The target is the carrier domain of the nonribosomal peptide synthetase agiA from Aspergillus flavus.

Target sequence (residues cited without a prefix): GPESPTEIMLRQSCAQLFKVNEDIISLDKSFISSGGDSLLALQLNARLREKGLKCTPRDIVEAQSLAELATILNTSY

Starting antibody Fv (heavy chain H: and light chain L:, each numbered sequentially): VH: QITLKESGPTLVKPTQTLTLTCTVSGFILTSYTVHWIRQPPGKALEWLGVIFRGGGTNYNAAFMSRLTITKDNSKNQVVLTMNNMDPVDTATYYCARASSEQKALDYWGQGTLVTVSS VL: DIQMTQSPSSLSASVGDRVTITCKASQDIEEYLAWYQQKPGKAPKLLIYDASTRFTGVPDRFSGSGYGTDFTFTISSLQPEDIATYFCQQSYFVEGTFGQGTKLEIK

In silico complex, binder last:
């Protein structure tokens, strides 16, 4: 099915943080596997907060995929 | 019944490498994170690091140059390796688990005292 | 690095007293704070998580509150078996930083 608004936002935000094209970001990979680290997790968390989405930097690092993270964000909201 | 148990040597000489094994029962390592914590005698708890459900790790910056955490999901074992031990590393070492939802350390091992001396 | 500061470092109280321990985080951790009890010679036990939620089997006299950076742990009526050291821990960031502990004794 089509990507959710949260999944689209995560792909865009990760691409911006990693300075890569959105097409490279796979929702089936974790934030860490996509090139993230603990510092970038803090930056992603801040961006999500600005958009009214709640999670923690630990959630971002721990999630096994960006799709899983999107689910966490949707249920928290 | 959920249990964690630390095992390994209780006496280590300075400069040697410490290897401790946390053996778990009553839960699977693909569903929970496992943390290592230490406590020098009479002192505060000191977080060492974590291994996540998928095998990723994160370490306390003070120890990251000499600390490695690995696991074998099929053997229900999490292993802590700490290089270049020093007498100041004398402590009780604990493993403990957390879920991603609760995040707190709900079950702890009994701990094992490791003494580093000549 | 996030720092967790507990106060007081030690405390003496009588059976039946209300006991309050505080924990201050150097950064906003929202509600992601846990409290642990450690009796002499034993591993810590989880009492409170998410600032105010009691873990299974924990007596009602133990409670927690707080959000952001300032957190309070309360024992409403101190019992003899509550002699222990109490630790806070944040779980908002990846590193699971502990407070320095509060040693509770009976007068």

All structures and changes in binding are computed by a model that assesses predicted interfaces, and none is measured.

## Candidate 1: L:E30N

In CDR-L1, L:E30 forms a salt bridge with the target's R49, and L:E30N substitutes a shorter, neutral amide. Predicted affinity decreases sharply, and the starting Fv remains the working design. The model cannot place the variant reliably, but the lost charge pairing with R49 is the likely cause.

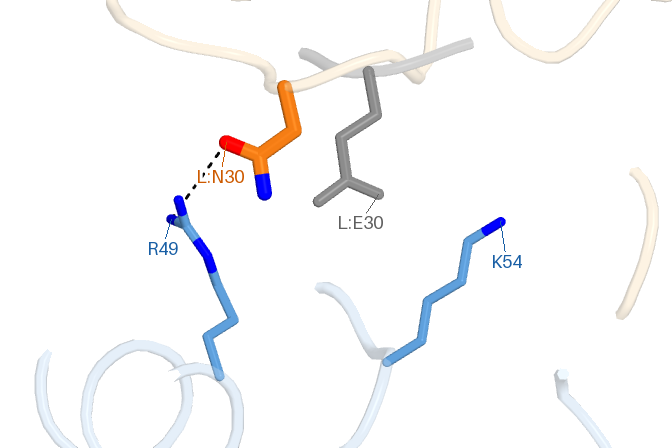
L:E30N near R49 and K54, with the old side chain in gray, the new one in orange and target residues in blue. Here and below, any dashes link polar atoms that lie close in one sampled model; the text counts only contacts that most of the models share.

## Candidate 2: L:Y92M

L:Y92M replaces a CDR-L3 tyrosine that hydrogen-bonds to N45, rests against T56 and P57, and makes a backbone-to-backbone hydrogen bond with R58. Computed binding is essentially unchanged, and the mutation is not kept. Methionine loses the bond to N45 but preserves the other contacts, while H:K103 gains contact with T56. Nonpolar packing therefore seems to matter more here than the tyrosine hydroxyl.

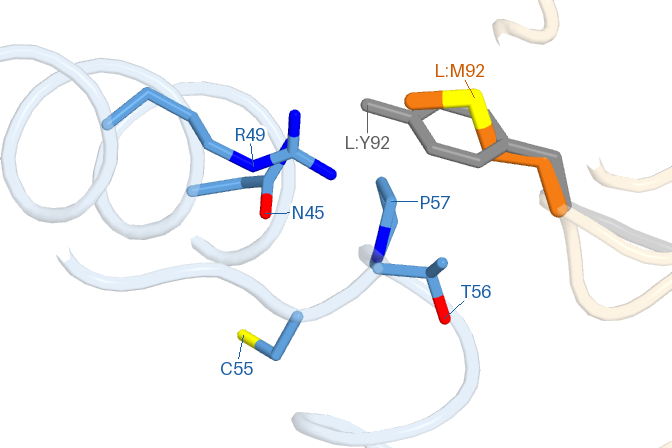
L:Y92M beside N45, T56 and P57.

## Candidate 3: L:Y92H

L:Y92H puts a smaller, more polar ring in place of the same tyrosine, which contacts N45 and the stretch from T56 to R58. This candidate ranks worse and is set aside. Its bound arrangement is uncertain, although histidine plausibly covers T56 and P57 less well than tyrosine or methionine.

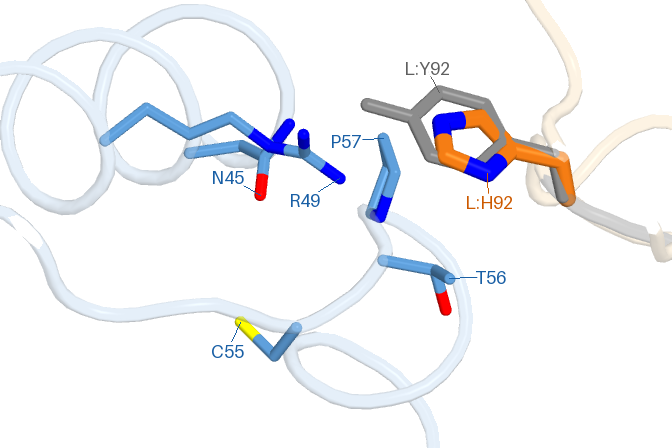
L:Y92H with N45, T56 and P57.

## Candidate 4: H:N58Y

H:N58, in CDR-H2, only grazes S38, and H:N58Y gives it a larger, aromatic side chain. Predicted affinity increases, making this the working design. The tyrosine hydrogen-bonds to S38 and lies against V61. Its greater reach probably lets it serve both a polar group and a nonpolar surface that asparagine leaves largely unused.

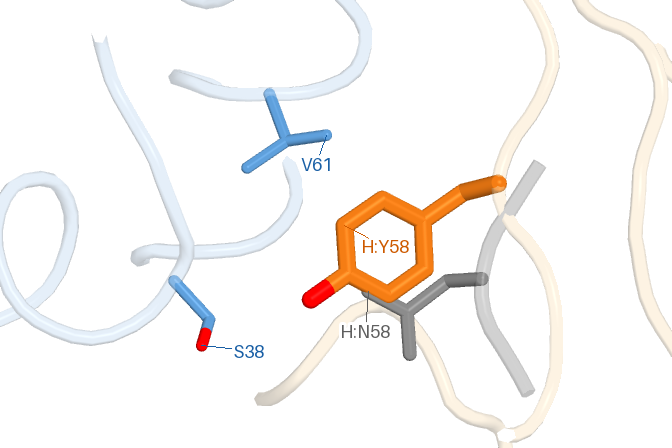
H:N58Y next to S38 and V61.

## Candidate 5: L:E31D and L:Y92W

L:E31D shortens a CDR-L1 acid that pairs with K54, while L:Y92W enlarges the residue contacting N45, T56, P57 and R58. Together they are expected to hurt, and neither is retained.

Aspartate has no stable target contact, and tryptophan keeps the packing and backbone bond but loses N45. New contacts from H:Y58 to I32 and the S38 backbone, and from L:E95 to S38, do not compensate. The lost salt bridge, the bulkier ring or both may be responsible.

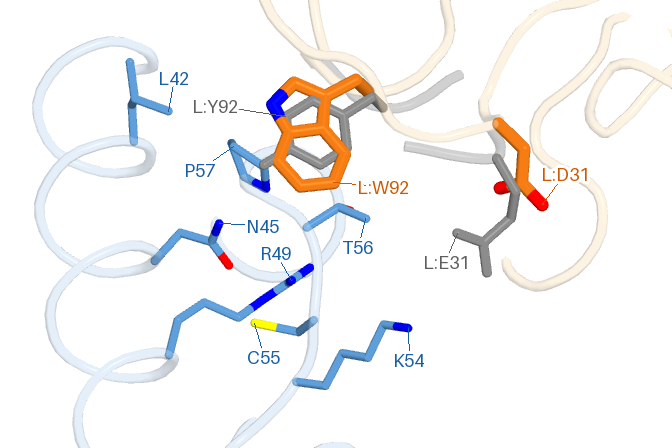
L:Y92W and L:E31D among N45, K54, T56 and P57.

## Candidate 6: L:Y92N

With L:Y92N, a small amide replaces the tyrosine that bonds to N45 and R58 and covers T56 and P57. Computed binding goes down steeply, so tyrosine stays. No dependable complex emerges, but the result fits a need for substantial nonpolar surface, which methionine supplies and asparagine lacks.

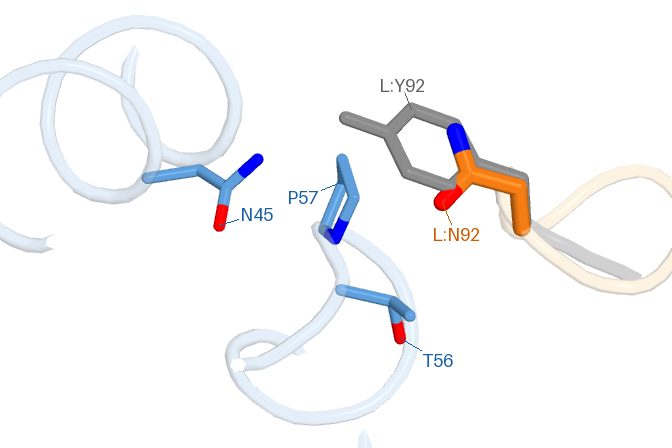
L:Y92N near N45, T56 and P57.

## Candidate 7: H:F52Y and H:K103Q

H:F52Y adds a hydroxyl to the CDR-H2 ring lying on V61 and E62. H:K103Q neutralizes a CDR-H3 lysine that forms a salt bridge with D59 and meets R58 through packing and a backbone hydrogen bond. By the model, this candidate is far less likely to bind, and it is dropped. Its placement is unresolved. Losing the charge opposite D59 is a plausible cost, though it cannot be separated from the effect of the hydroxyl.

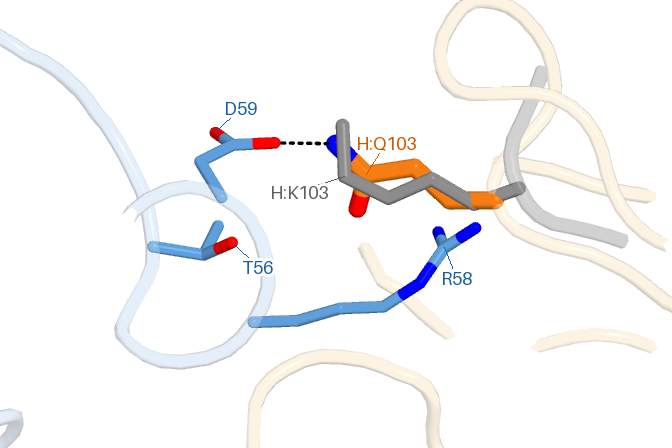
H:K103Q beside T56, R58 and D59.

## Candidate 8: L:S91Y

L:S91Y introduces a large ring at a CDR-L3 serine in marginal contact with R58. Predicted affinity decreases, and the working design keeps serine. Tyrosine engages R58 just as faintly, so the contacts do not explain the decline.

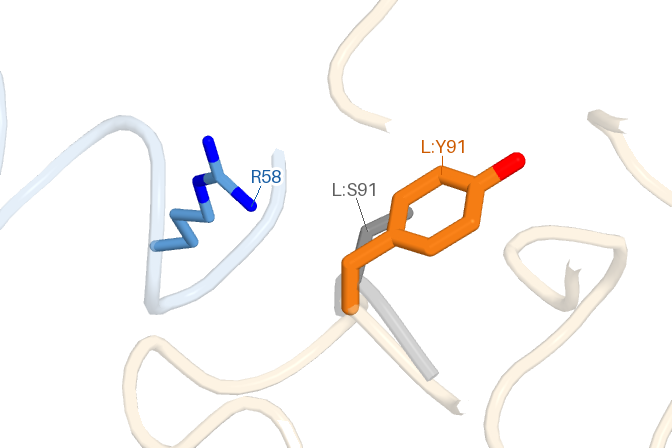
L:S91Y alongside R58.

## Candidate 9: H:F52W

H:F52W enlarges the aromatic side chain that covers V61 and E62. The candidate ranks worse and is not carried forward. Tryptophan keeps these contacts and also reaches R58, but H:K103 stops packing against R58 and L:F93 loses P57. The larger ring appears to gain its contact at the expense of other parts of the interface.

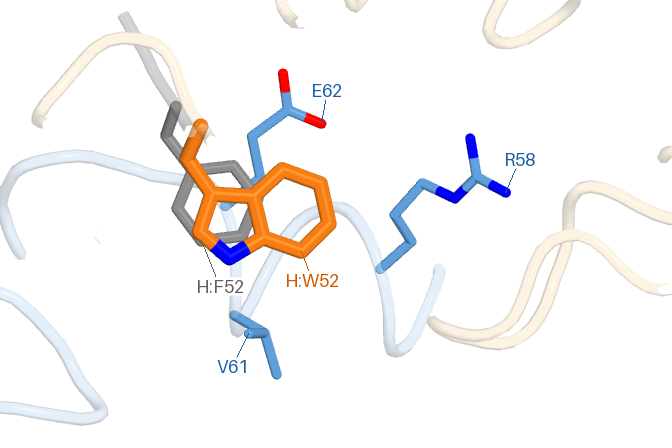
H:F52W with R58, V61 and E62.

## Candidate 10: L:E30Q and L:V94Q

L:E30Q removes the charge paired with R49 while keeping the side chain's length. L:V94Q puts a longer, polar residue where a CDR-L3 valine sits against R58 and V61. The pair is expected to hurt greatly and is discarded. The model finds no trustworthy binding geometry. The outcome agrees with L:E30N in suggesting that the charge matters, though disturbed packing at L:V94 may contribute.

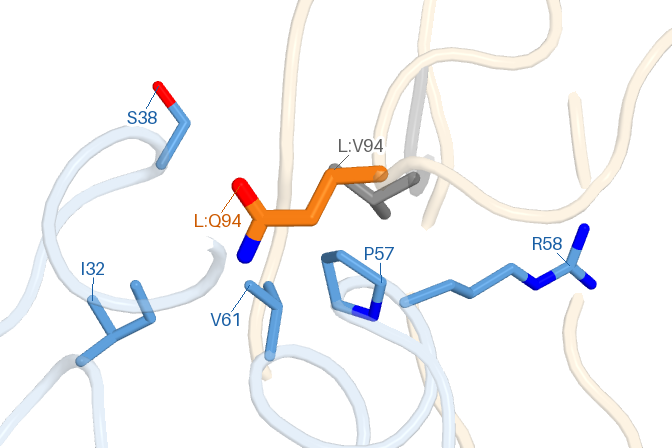
L:V94Q near P57, R58 and V61, with the variant superimposed on the working design's pose.

## Candidate 11: H:F52N and L:F93D

H:F52N replaces the phenylalanine on V61 and E62 with an amide, and L:F93D replaces the CDR-L3 phenylalanine on L42 and P57 with an acid. Computed binding falls far below that of the working design, which stands. The new contacts cannot be assigned with confidence, but stripping nonpolar packing from both chains at once is a likely explanation.

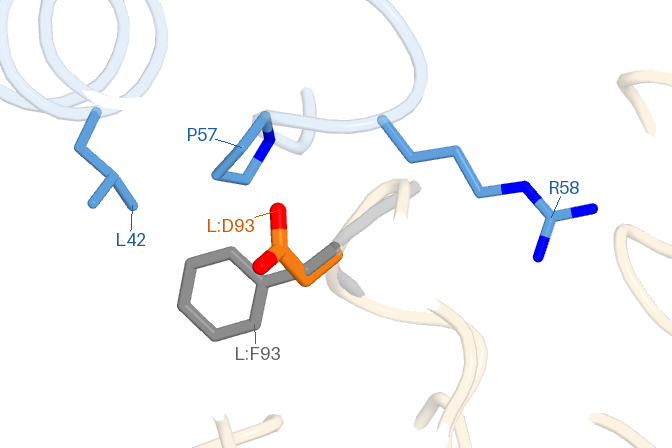
L:F93D beside L42, P57 and R58.

## Candidate 12: L:F93D

Here L:F93D alone removes the ring that touches L42 and P57. Predicted affinity decreases, and the mutation is left behind. Aspartate hydrogen-bonds to S38 and makes a backbone hydrogen bond with R58, while H:Y58 adds contacts with I32 and S38. These gains apparently do not repay the lost hydrophobic packing. The decline is smaller than in candidate 11, suggesting that H:F52N carries its own cost there.

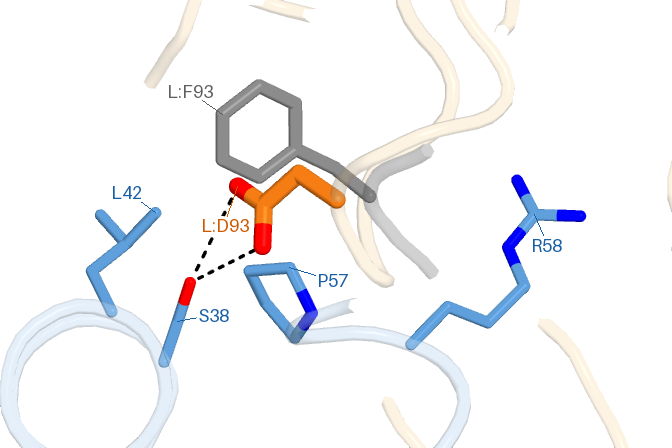
L:F93D among S38, L42, P57 and R58.

## Candidate 13: L:E30G and L:S91Y

L:E30G deletes the side chain that pairs with R49, and L:S91Y again replaces the serine at the edge of R58. The combination ranks far worse and is not adopted.

Glycine makes no lasting contact, and tyrosine still only brushes R58. Elsewhere, H:H35 gains a hydrogen bond to R58 and H:Y58 loses V61. Because L:S91Y alone costs less, the additional decline probably reflects the missing salt bridge, perhaps with greater loop flexibility.

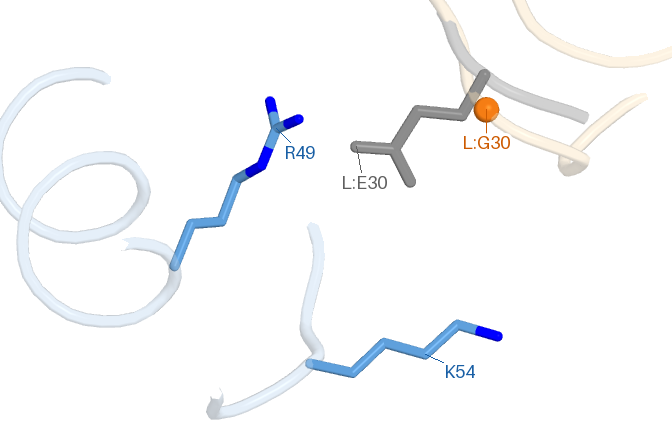
L:E30G near R49 and K54.

## Candidate 14: H:G54E and L:Y32L

H:G54E adds an acid at a CDR-H2 glycine that scarcely meets Q64, and L:Y32L replaces a CDR-L1 tyrosine resting on T56. The model rates this candidate much less likely to bind, leaving the working design as it is. Without a reliable structure, the cause remains open. Leucine may fit T56 poorly, or the heavy-chain loop may not tolerate glutamate in place of glycine.

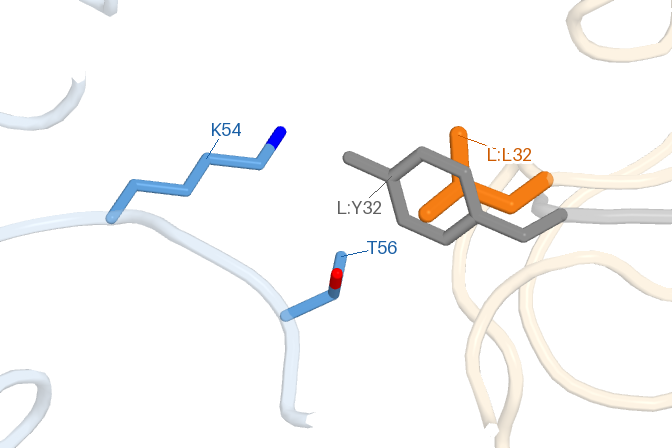
L:Y32L next to K54 and T56.

## Candidate 15: H:T33H and H:A98S

H:T33H changes a CDR-H1 threonine in slight contact with R58 and E62, and H:A98S adds a hydroxyl to a CDR-H3 alanine that just reaches R58. Computed binding goes up, and both mutations join H:N58Y in the working design.

Histidine lies against E62 and hydrogen-bonds to it, serine hydrogen-bonds to R58, and L:E95 gains a bond to S38. Both substitutions appear to give a charged target residue a polar partner, although their separate contributions are unknown.

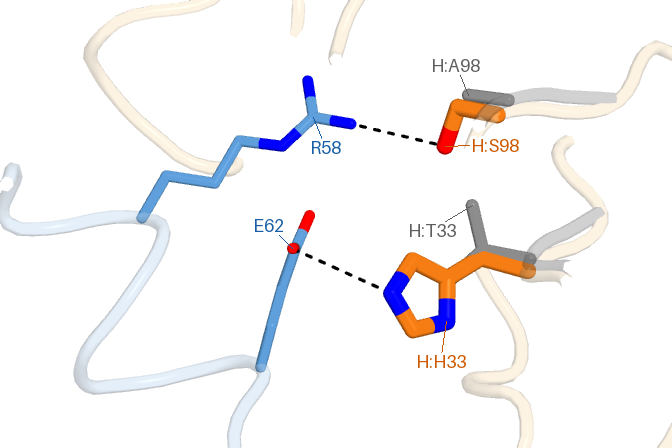
H:T33H and H:A98S with R58 and E62.

## Candidate 16: H:S99E and L:V94T

H:S99E places an acid at a CDR-H3 serine that lightly touches R58 and E62. L:V94T exchanges a methyl group for a hydroxyl on the valine against V61. Predicted affinity decreases sharply, and neither mutation is kept. The complex is too uncertain to interpret in detail. Glutamate might be repelled by E62, and threonine may be a poorer match for the nonpolar V61.

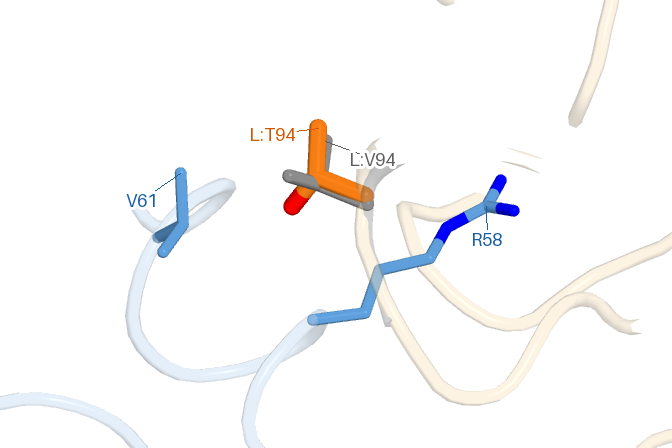
L:V94T beside R58 and V61, with the variant overlaid on the working design's pose.

## Candidate 17: L:S91T and L:F93M

L:S91T adds a methyl group to the serine bordering R58, and L:F93M replaces the ring now resting on P57 with a flexible, nonpolar chain. This candidate ranks better and becomes the working design.

Threonine remains in marginal contact with R58, while methionine lies against both S38 and P57. In the heavy chain, H:R53 gains contact with Q64 and H:K103 forms a salt bridge with E62. Methionine may adapt more closely to this surface, but neither mutation is tested alone, so the gain belongs to the pair.

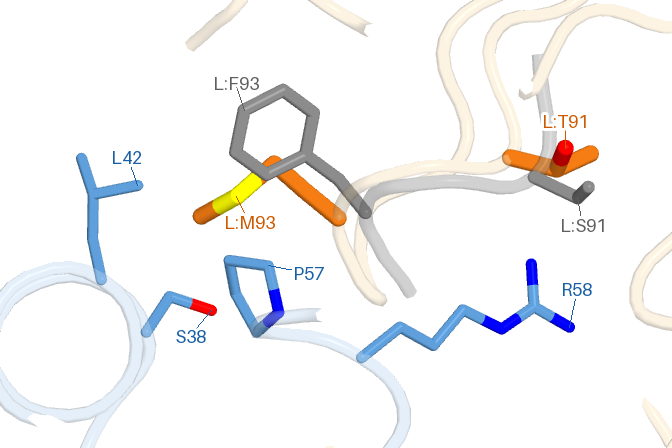
L:F93M and L:S91T among S38, L42, P57 and R58.

## The final design and the target's preferences

Candidate 17 is the best design overall, carrying H:T33H, H:N58Y, H:A98S, L:S91T and L:F93M. It ranks far better than the starting Fv, and its interface is predicted with confidence.

Final sequence: VH: QITLKESGPTLVKPTQTLTLTCTVSGFILTSYHVHWIRQPPGKALEWLGVIFRGGGTYYNAAFMSRLTITKDNSKNQVVLTMNNMDPVDTATYYCARSSSEQKALDYWGQGTLVTVSS VL: DIQMTQSPSSLSASVGDRVTITCKASQDIEEYLAWYQQKPGKAPKLLIYDASTRFTGVPDRFSGSGYGTDFTFTISSLQPEDIATYFCQQTYMVEGTFGQGTKLEIK

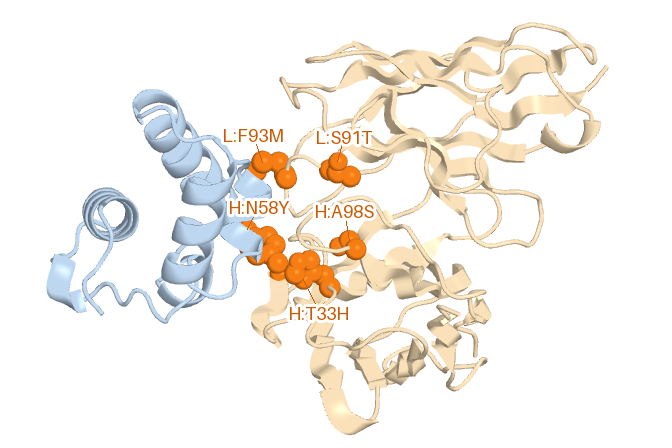
The whole final complex, with the target in pale blue, the binder in pale orange and the side chains that differ from the start as orange spheres.

The predictions favor a binder that covers T56, P57 and V61 with nonpolar side chains of suitable size. Tyrosine and methionine serve about equally at L:92, where both preserve the backbone bond to R58 and the bond to N45 appears dispensable. Methionine at L:93, together with threonine at L:91, is the preferred neighboring combination. Phenylalanine is favored over tryptophan at H:52. L:Y32 and L:V94 complete this surface, although they are varied only alongside other mutations.

Around that packing, the model favors complementary charges and hydrogen bonds. L:E30 pairs with R49, and every candidate that removes this acid ranks far worse. On the heavy chain, H:K103 pairs with D59 and E62, and H:R53 with E68. Tyrosine at H:58, the only mutation predicted to help in a test of its own, finally sits against I32 and hydrogen-bonds to S38. Histidine at H:33 and serine at H:98 are favored as a pair, providing partners for E62 and R58.

The predictions argue against neutralizing L:E30, placing small polar or acidic residues at L:92 or L:93, and adding a bulky ring at L:91 or a larger one at H:52. They reward new hydrogen bonds at lightly engaged positions, provided that the central packing and the salt bridge to R49 are preserved.